Tuning a nanobody against a Zitchvirus minor tail protein

The starting design is a 124-residue nanobody, modelled on the Zitchvirus minor tail protein, or possibly one domain of it.

Target: MMTPVTADEIAAFRKAGRGSELWWHAEYGAVPVRDPLPVGAVYLMPWDRAWFDQWGGDWSAAADQINGLLLAQGLIDDPDEADEAERIEP

Starting design: QVQLQESGGGLVQAGGSLKLSCTASGLLLLFNNIGWFRQIARKKREFVASINNNTGETNYLDSVKGRFIISRDDAKNTLYLQMNSLKPEDTAVYYCAASFSNGAILSEEDVAYWGQGTQVTVSS

Backbone model:
């Protein structure tokens, strides 16, 4: 369920370089690897220079794109909905 | 290794409809531009339709405007092409196509990632 992608993880993906691929795991977050991951990881994308270039170094915006899709697929929770639920009196 | 996979092709009579689907092994909608190309006989693959995943802007080949509708479903990680009022001239292998670049995908050279293709045959 619950580990959104972070800007630091995108920066690490950029640094990992051509040939690496980004996978997401509910416990470990987004992990750039060159080999297949263990069971439970979700493949996200290949390393692609054009994808990185569009963000101009704004890795938070890049993470937001990925997290929007993870939310849409139900793989992470909406932080706004979690905040809303937490505010509701028991 | 992202892999794109099309489905929904087949044989249909002229005037009929088909809906093509494309899925990916990764998150399809991370591509800035996704779309459909088709290959008739031995020609280069020609552009059919595209959508920019950030802006929602669509482009269509003139001969399919009003008949084909590109759409997407983020929750299902799927791109669609609804093909209506099909003509024998639409007979082709249809390919899902994608690019991470910001530029629209309007020719073969703009495409970074291709699917395997699905046959659409329109009989008269």
């Amino acid at each position: 369920m619950m580990t959104p992608v972070t800007a630091d993880e995108i920066a690490a993906f950029r640094k990992a370089g051509r040939g690496s691929e980004l996978w997401w795991h509910a416990e470990y977050g987004a992990v750039p690897v060159r080999d297949p991951l263990p069971v439970g990881a979700v493949y996200l994308m290949p390393w692609d220079r054009a994808w990185f270039d569009q963000w101009g170094g704004d890795w938070s915006a890049a993470a937001d794109q990925i997290n929007g899709l993870l939310l849409a697929q139900g793989l992470i929770d909406d932080p706004d909905e979690a905040d809303e639920a937490e505010r509701i009196e028991p | 290794q992202v892999q794109l996979q099309e489905s929904g092709g087949g044989l249909v009579q002229a005037g009929g409809s088909l809906k093509l689907s494309c899925t990916a092994s990764g998150l399809l909608l991370l591509f800035n531009n996704i779309g459909w190309f088709r290959q008739i006989a031995r020609k280069k693959r020609e552009f059919v339709a595209s959508i920019n995943n950030n802006t929602g802007e669509t482009n269509y080949l003139d001969s399919v405007k009003g008949r084909f509708i590109i759409s997407r479903d983020d929750a299902k990680n799927t791109l669609y092409l609804q093909m209506n009022s099909l003509k024998p001239e639409d007979t082709a292998v249809y390919y899902c196509a994608a690019s991470f670049s910001n530029g629209a995908i309007l020719s073969e050279e703009d495409v970074a990632y291709w699917g395997q293709g699905t046959q659409v045959t329109v009989s008269s």

Residues are numbered sequentially along each chain, without an antibody numbering scheme. Every structure and binding outcome here is a computer prediction, and none is measured.

The binder's CDR1 loop lies across a target strand and helix. Its Leu27 pairs backbones with the strand's Leu44, while Leu27, Leu29 and Leu30 all touch Leu69 on the helix. The binder's Asn32 hydrogen-bonds to target Gln54, and Phe100 of CDR3 rests against target Met45, Pro46, Asp48, Ala50 and Trp51. Each round edits the running best, initially this design.

1. Problem: Is Leu29→Glu predicted to be beneficial, detrimental or neutral? Solution: Strongly detrimental, so it is dropped. The binder's Leu29 rests on target Leu69, and with glutamate the model finds no reliable way to dock. A negative charge probably sits poorly beside that greasy side chain.

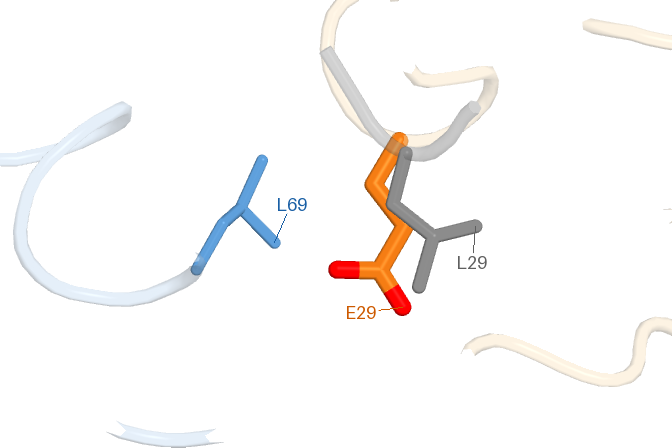
Leu29→Glu beside target Leu69, with the old side chain gray, the new one orange and the target blue. The close-ups each come from a single predicted structure, whose polar contacts are dashed; some don't hold up in repeat predictions, and the text doesn't count them.

2. Problem: Is Asn32→Ser good or bad for predicted binding? Solution: Very bad, and the starting design stays. The binder's Asn32 hydrogen-bonds to target Gln54, whereas the serine variant has no convincing placement. Serine is also polar, but may be too short to reach that partner.

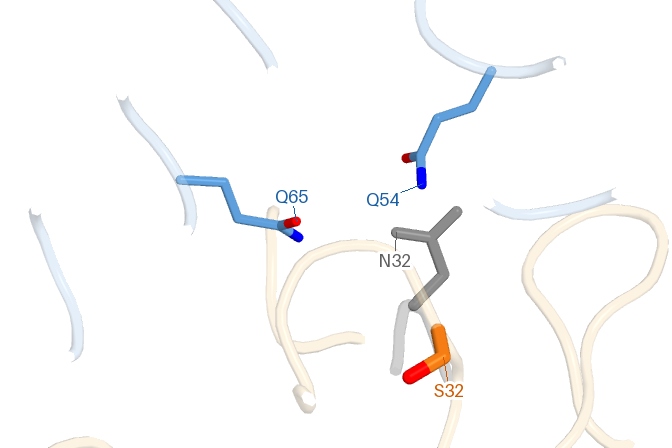
Asn32→Ser, overlaid on the earlier pose, with target Gln54 and Gln65.

3. Problem: Could Phe100→Lys cost the binder some of its modelled grip? Solution: Yes, the grip loosens sharply, and the edit is discarded. The binder's ring covers a largely nonpolar patch around target Met45, Pro46 and Trp51, and no dependable complex forms without it. Target Asp48 offers lysine an opposite charge, but that apparently cannot replace a broad aromatic face.

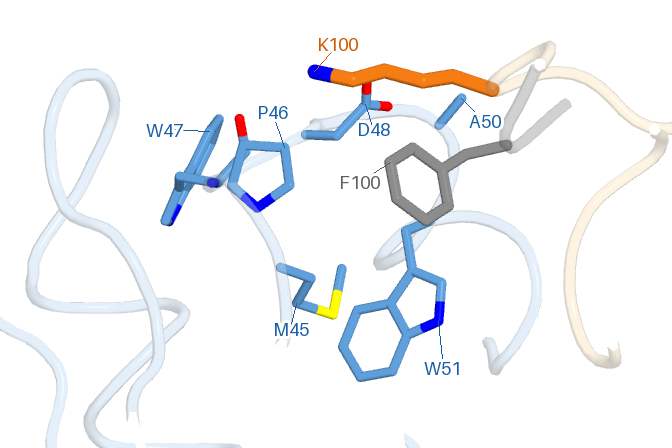
Phe100→Lys, overlaid on the earlier pose, with target Met45, Pro46, Asp48 and Trp51.

4. Problem: Which label fits the prediction for Gly26→Ser/Asn54→Arg: beneficial, detrimental or neutral? Solution: Beneficial, and the pair becomes the running best. Serine settles against target Tyr43, which glycine only grazes. In CDR2, the binder's Asn54 hardly reaches the target, but the longer arginine hydrogen-bonds to target Gln54 and leans on Trp55. Either edit, or both, could supply the gain.

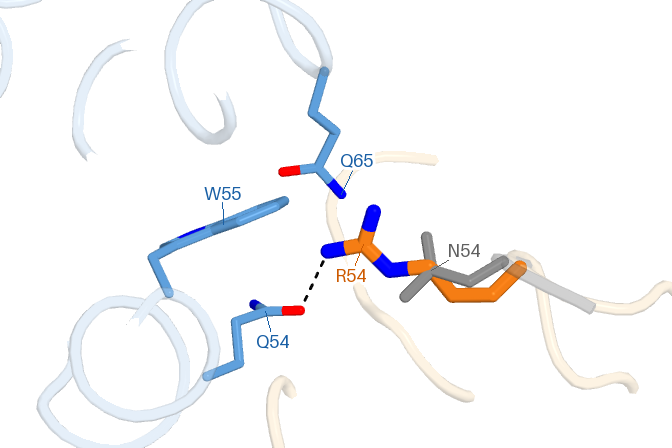
Asn54→Arg with target Gln54, Trp55 and Gln65.

5. Problem: Is Leu29→Tyr/Ser101→Trp expected to be good or bad for binding? Solution: Very bad, and neither edit is kept. Beforehand, the binder's Leu29 touches target Leu69 and its Ser101 skims target Ala50. Afterwards, the docking is uncertain. Two bulky rings may crowd the interface, though this round cannot separate their effects.

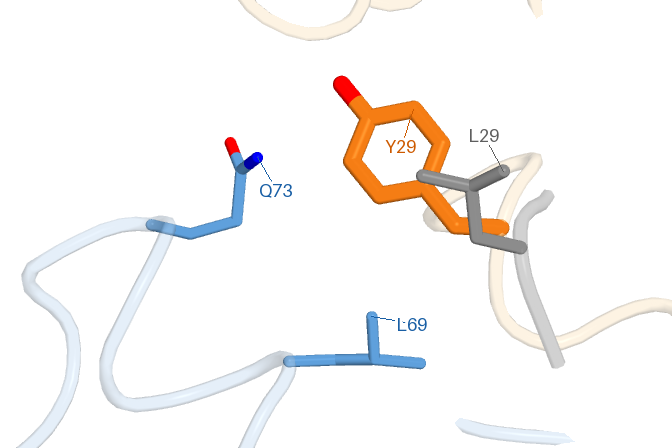
Leu29→Tyr with target Leu69 and Gln73.

6. Problem: Could Ser26→Gly/Arg54→Leu weaken the predicted grip? Solution: Yes, it loosens, so the round 4 design stands. Glycine gives up the packing on target Tyr43, although the binder's Ser25 takes up contact there. Leucine loses both the hydrogen bond to target Gln54 and the contact with Trp55. These losses plausibly explain the decline, in unknown shares.

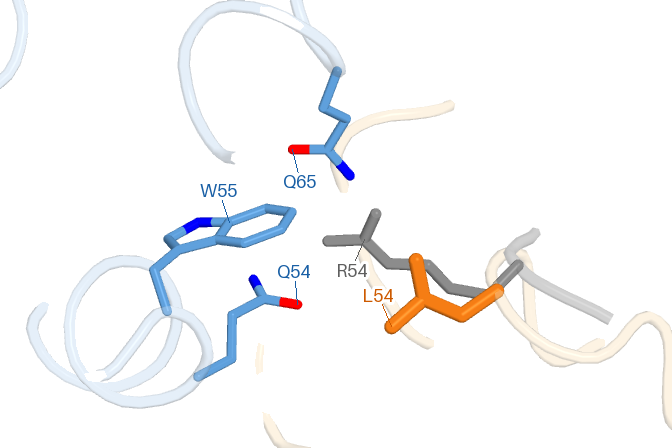
Arg54→Leu with target Gln54, Trp55 and Gln65.

7. Problem: Does the model make Ala112→Asp beneficial, detrimental or neutral? Solution: Neutral, and it is not adopted. The binder's Ala112, in CDR3, has no lasting contact with the target. Aspartate brings a negative charge near target Asp48, but the expected repulsion has no evident cost, perhaps because water screens it at the interface's edge.

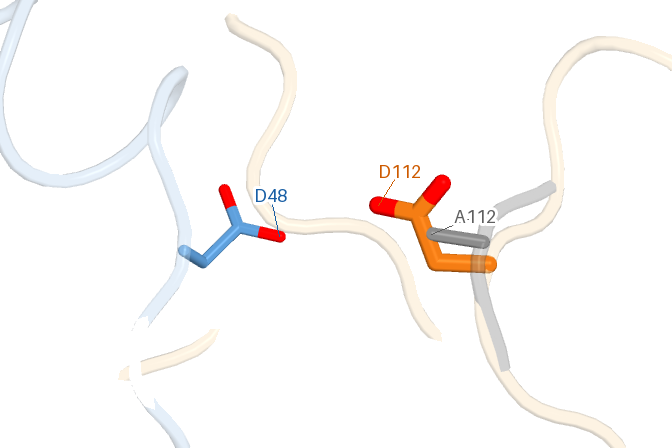
Ala112→Asp near target Asp48.

8. Problem: Is Ser101→Trp alone good or bad for computed binding? Solution: Bad, so serine stays. Despite its size, tryptophan merely brushes target Ala50, as serine does, and the binder's Arg54 loses contact with target Trp55. The decline is milder than in round 5, which suggests that Tyr29 added to the damage there.

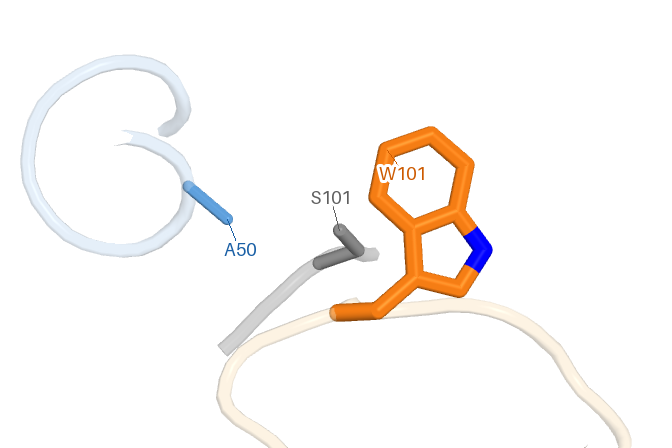
Ser101→Trp beside target Ala50.

9. Problem: Could Leu29→Ile/Phe100→Val cost some predicted grip? Solution: Yes, a great deal, and both are dropped. The original residues touch target Leu69 and the Met45–Trp51 patch respectively, while the variant has no trustworthy pose. Both replacements remain hydrophobic, so shape probably matters. Valine is much smaller than phenylalanine, though isoleucine's different branching may also contribute.

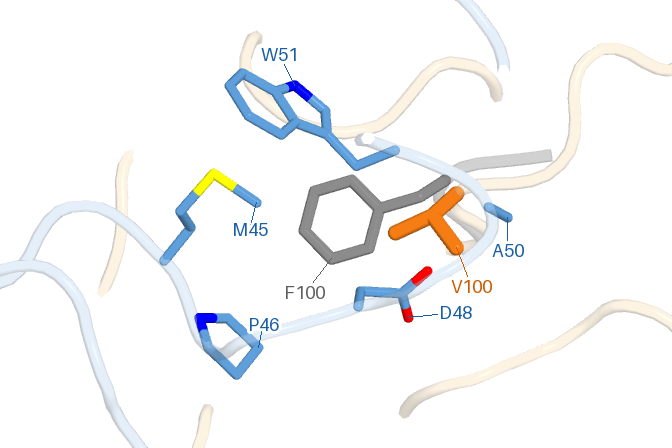
Phe100→Val, overlaid on the earlier pose, with target Met45, Pro46, Asp48 and Trp51.

10. Problem: Is the computed effect of Asn33→Gln/Ser99→Thr beneficial, detrimental or neutral? Solution: Beneficial, and both edits join the running best. Neither binder position holds a steady contact with the target before or after, and the binder's Arg54 even lets go of target Gln54 and Trp55. The contacts do not explain this gain, though a subtle change in how the loops are supported might.

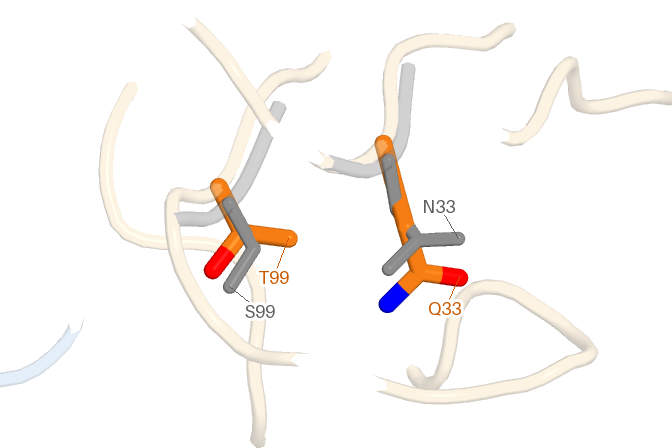
Asn33→Gln/Ser99→Thr, with no target residue close enough to draw.

11. Problem: Is Leu30→Tyr/Arg54→Lys good or bad for modelled binding? Solution: Very bad, so the round 10 design remains. The binder's Leu30 nestles among target Leu44, Met45, Gln65, Ile66 and Leu69, while its Arg54 now only grazes target Gln65. The variant cannot be placed with confidence. A large tyrosine in that snug site is the likelier cause, but neither edit is tested alone.

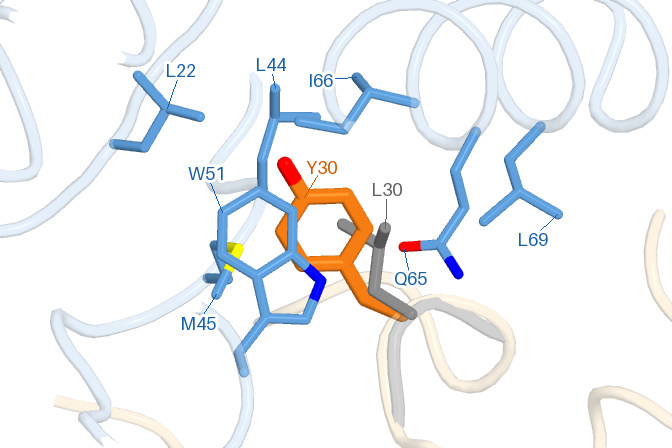
Leu30→Tyr, overlaid on the earlier pose, among target Leu44, Met45, Gln65, Ile66 and Leu69.

12. Problem: Could Leu29→Gly cost the binder some of its expected grip? Solution: No, the grip tightens, and this becomes the running best. The side-chain contact with target Leu69 goes, but the binder's backbone now hydrogen-bonds to target Gln65. Binder Leu27 packs against target Leu69, and binder Arg54 regains its bond to target Gln54. This comes despite lost binder contacts from Val2, Phe100 and Tyr113 to target Tyr43, Ala50 and Pro46, respectively. Glycine's flexibility may let CDR1 settle more closely.

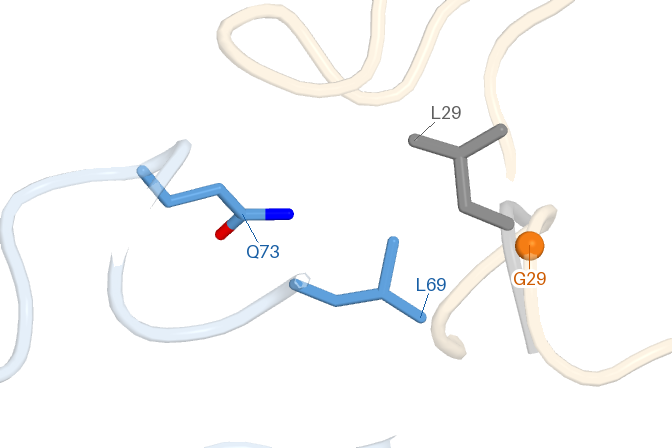
Leu29→Gly with target Leu69 and Gln73.

13. Problem: Is Arg54→Phe forecast to be beneficial, detrimental or neutral? Solution: Neutral, so arginine is retained. Phenylalanine cannot make the hydrogen bond to target Gln54, but it packs against both that residue and Trp55. The ring's contact seems to compensate, suggesting that reach matters more here than charge.

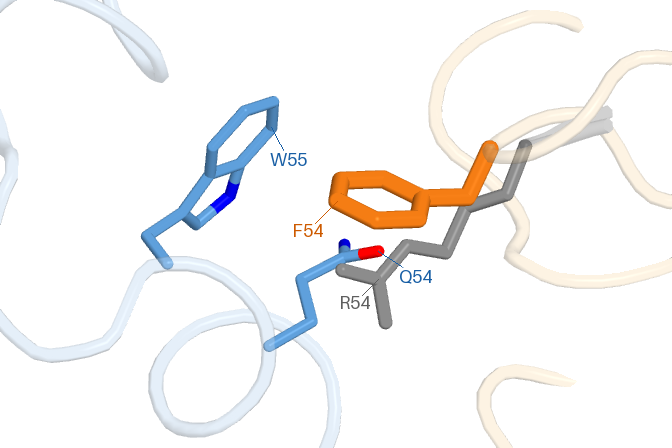
Arg54→Phe with target Gln54 and Trp55.

14. Problem: Is Asn32→Leu/Phe100→Ile predicted to be good or bad for binding? Solution: Very bad, and both are rejected. Leucine lacks the amide that bonds to target Gln54, and isoleucine lacks the flat ring that covers the target's Met45–Trp51 patch. No credible docking emerges. Either loss could be enough, given rounds 2 and 3.

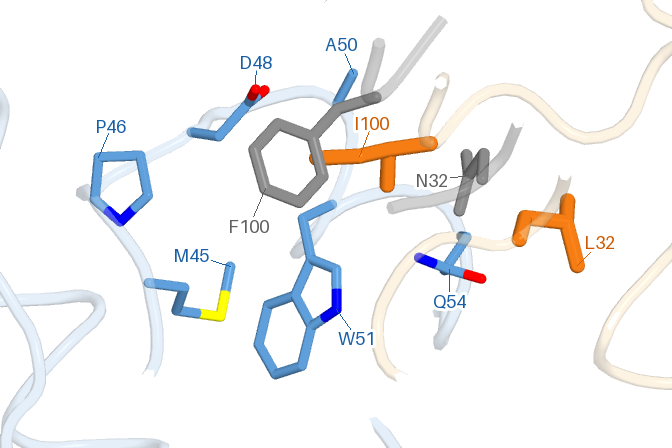
Asn32→Leu/Phe100→Ile with target Met45, Pro46, Trp51 and Gln54.

15. Problem: Could Arg54→Val/Tyr113→Ile loosen the computed grip? Solution: Yes, it slackens, and the round 12 design holds. The short valine scarcely reaches target Gln54, and isoleucine loses tyrosine's faint touch on target Pro46. The bond from binder Gly29 to target Gln65 also disappears. Lost reach at binder position 54 is a plausible cause, but it is not isolated.

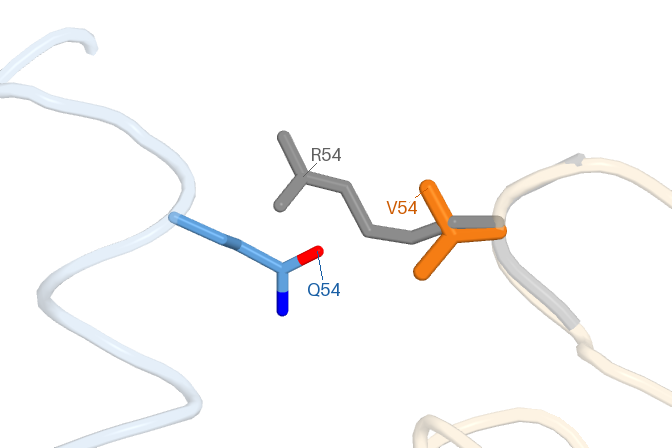
Arg54→Val beside target Gln54.

16. Problem: Which predicted label suits Gly29→Pro/Phe100→Ile: beneficial, detrimental or neutral? Solution: Strongly detrimental, and neither is carried forward. The binder's Gly29 bonds to target Gln65 and its Phe100 covers the target's nonpolar patch, but the variant finds no secure position. Proline stiffens the backbone and lacks an amide hydrogen, while isoleucine again removes the ring. Both could contribute.

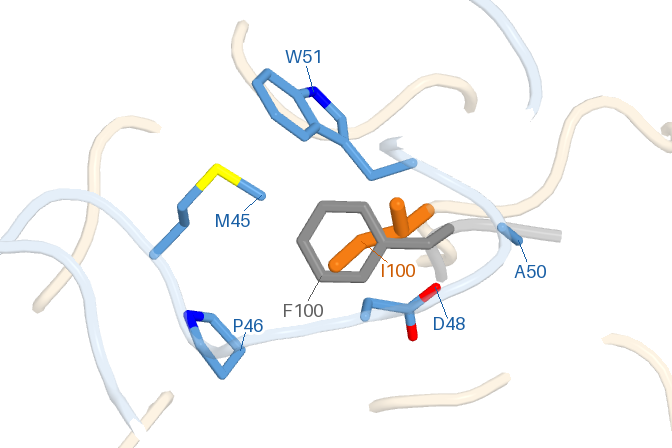
Phe100→Ile with target Met45, Pro46, Asp48 and Trp51.

The best design overall comes from round 12 and carries Gly26→Ser/Leu29→Gly/Asn33→Gln/Asn54→Arg/Ser99→Thr. Its interface is confidently modelled, and it is predicted to bind far better than the start.

Final design: QVQLQESGGGLVQAGGSLKLSCTASSLLGLFNQIGWFRQIARKKREFVASINNRTGETNYLDSVKGRFIISRDDAKNTLYLQMNSLKPEDTAVYYCAATFSNGAILSEEDVAYWGQGTQVTVSS

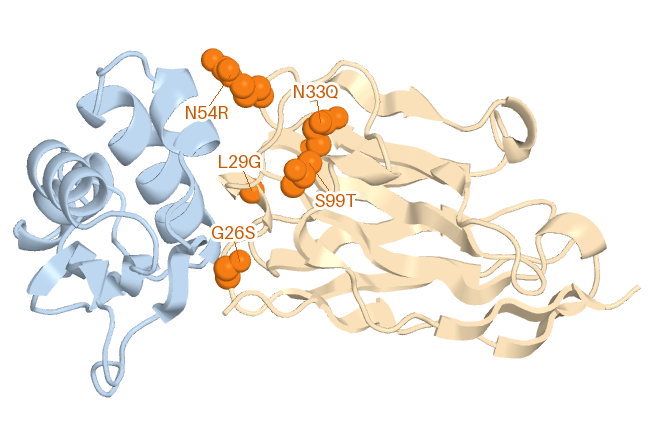
The final complex, with the target pale blue, the binder pale orange and side chains that differ from the start as orange spheres.

For this target, the predictions favor a nonpolar core with well-placed hydrogen bonds around it. The binder's Phe100 supplies a ring for target Met45, Pro46 and Trp51, and its Leu30 fits between the target's strand and helix. Binder Leu27, never edited, pairs with the backbone of target Leu44, while the amide of binder Asn32 reaches target Gln54.

They also favor glycine at binder position 29 and a far-reaching side chain, arginine or phenylalanine, at 54. The binder's Ser26 against target Tyr43, along with its noncontacting Gln33 and Thr99, is worth keeping, although each arrives in a pair. The predictions argue against replacing the binder's Phe100 or Asn32, or putting glutamate at 29 or tryptophan at 101. Less certainly, they discourage tyrosine at binder positions 29 or 30.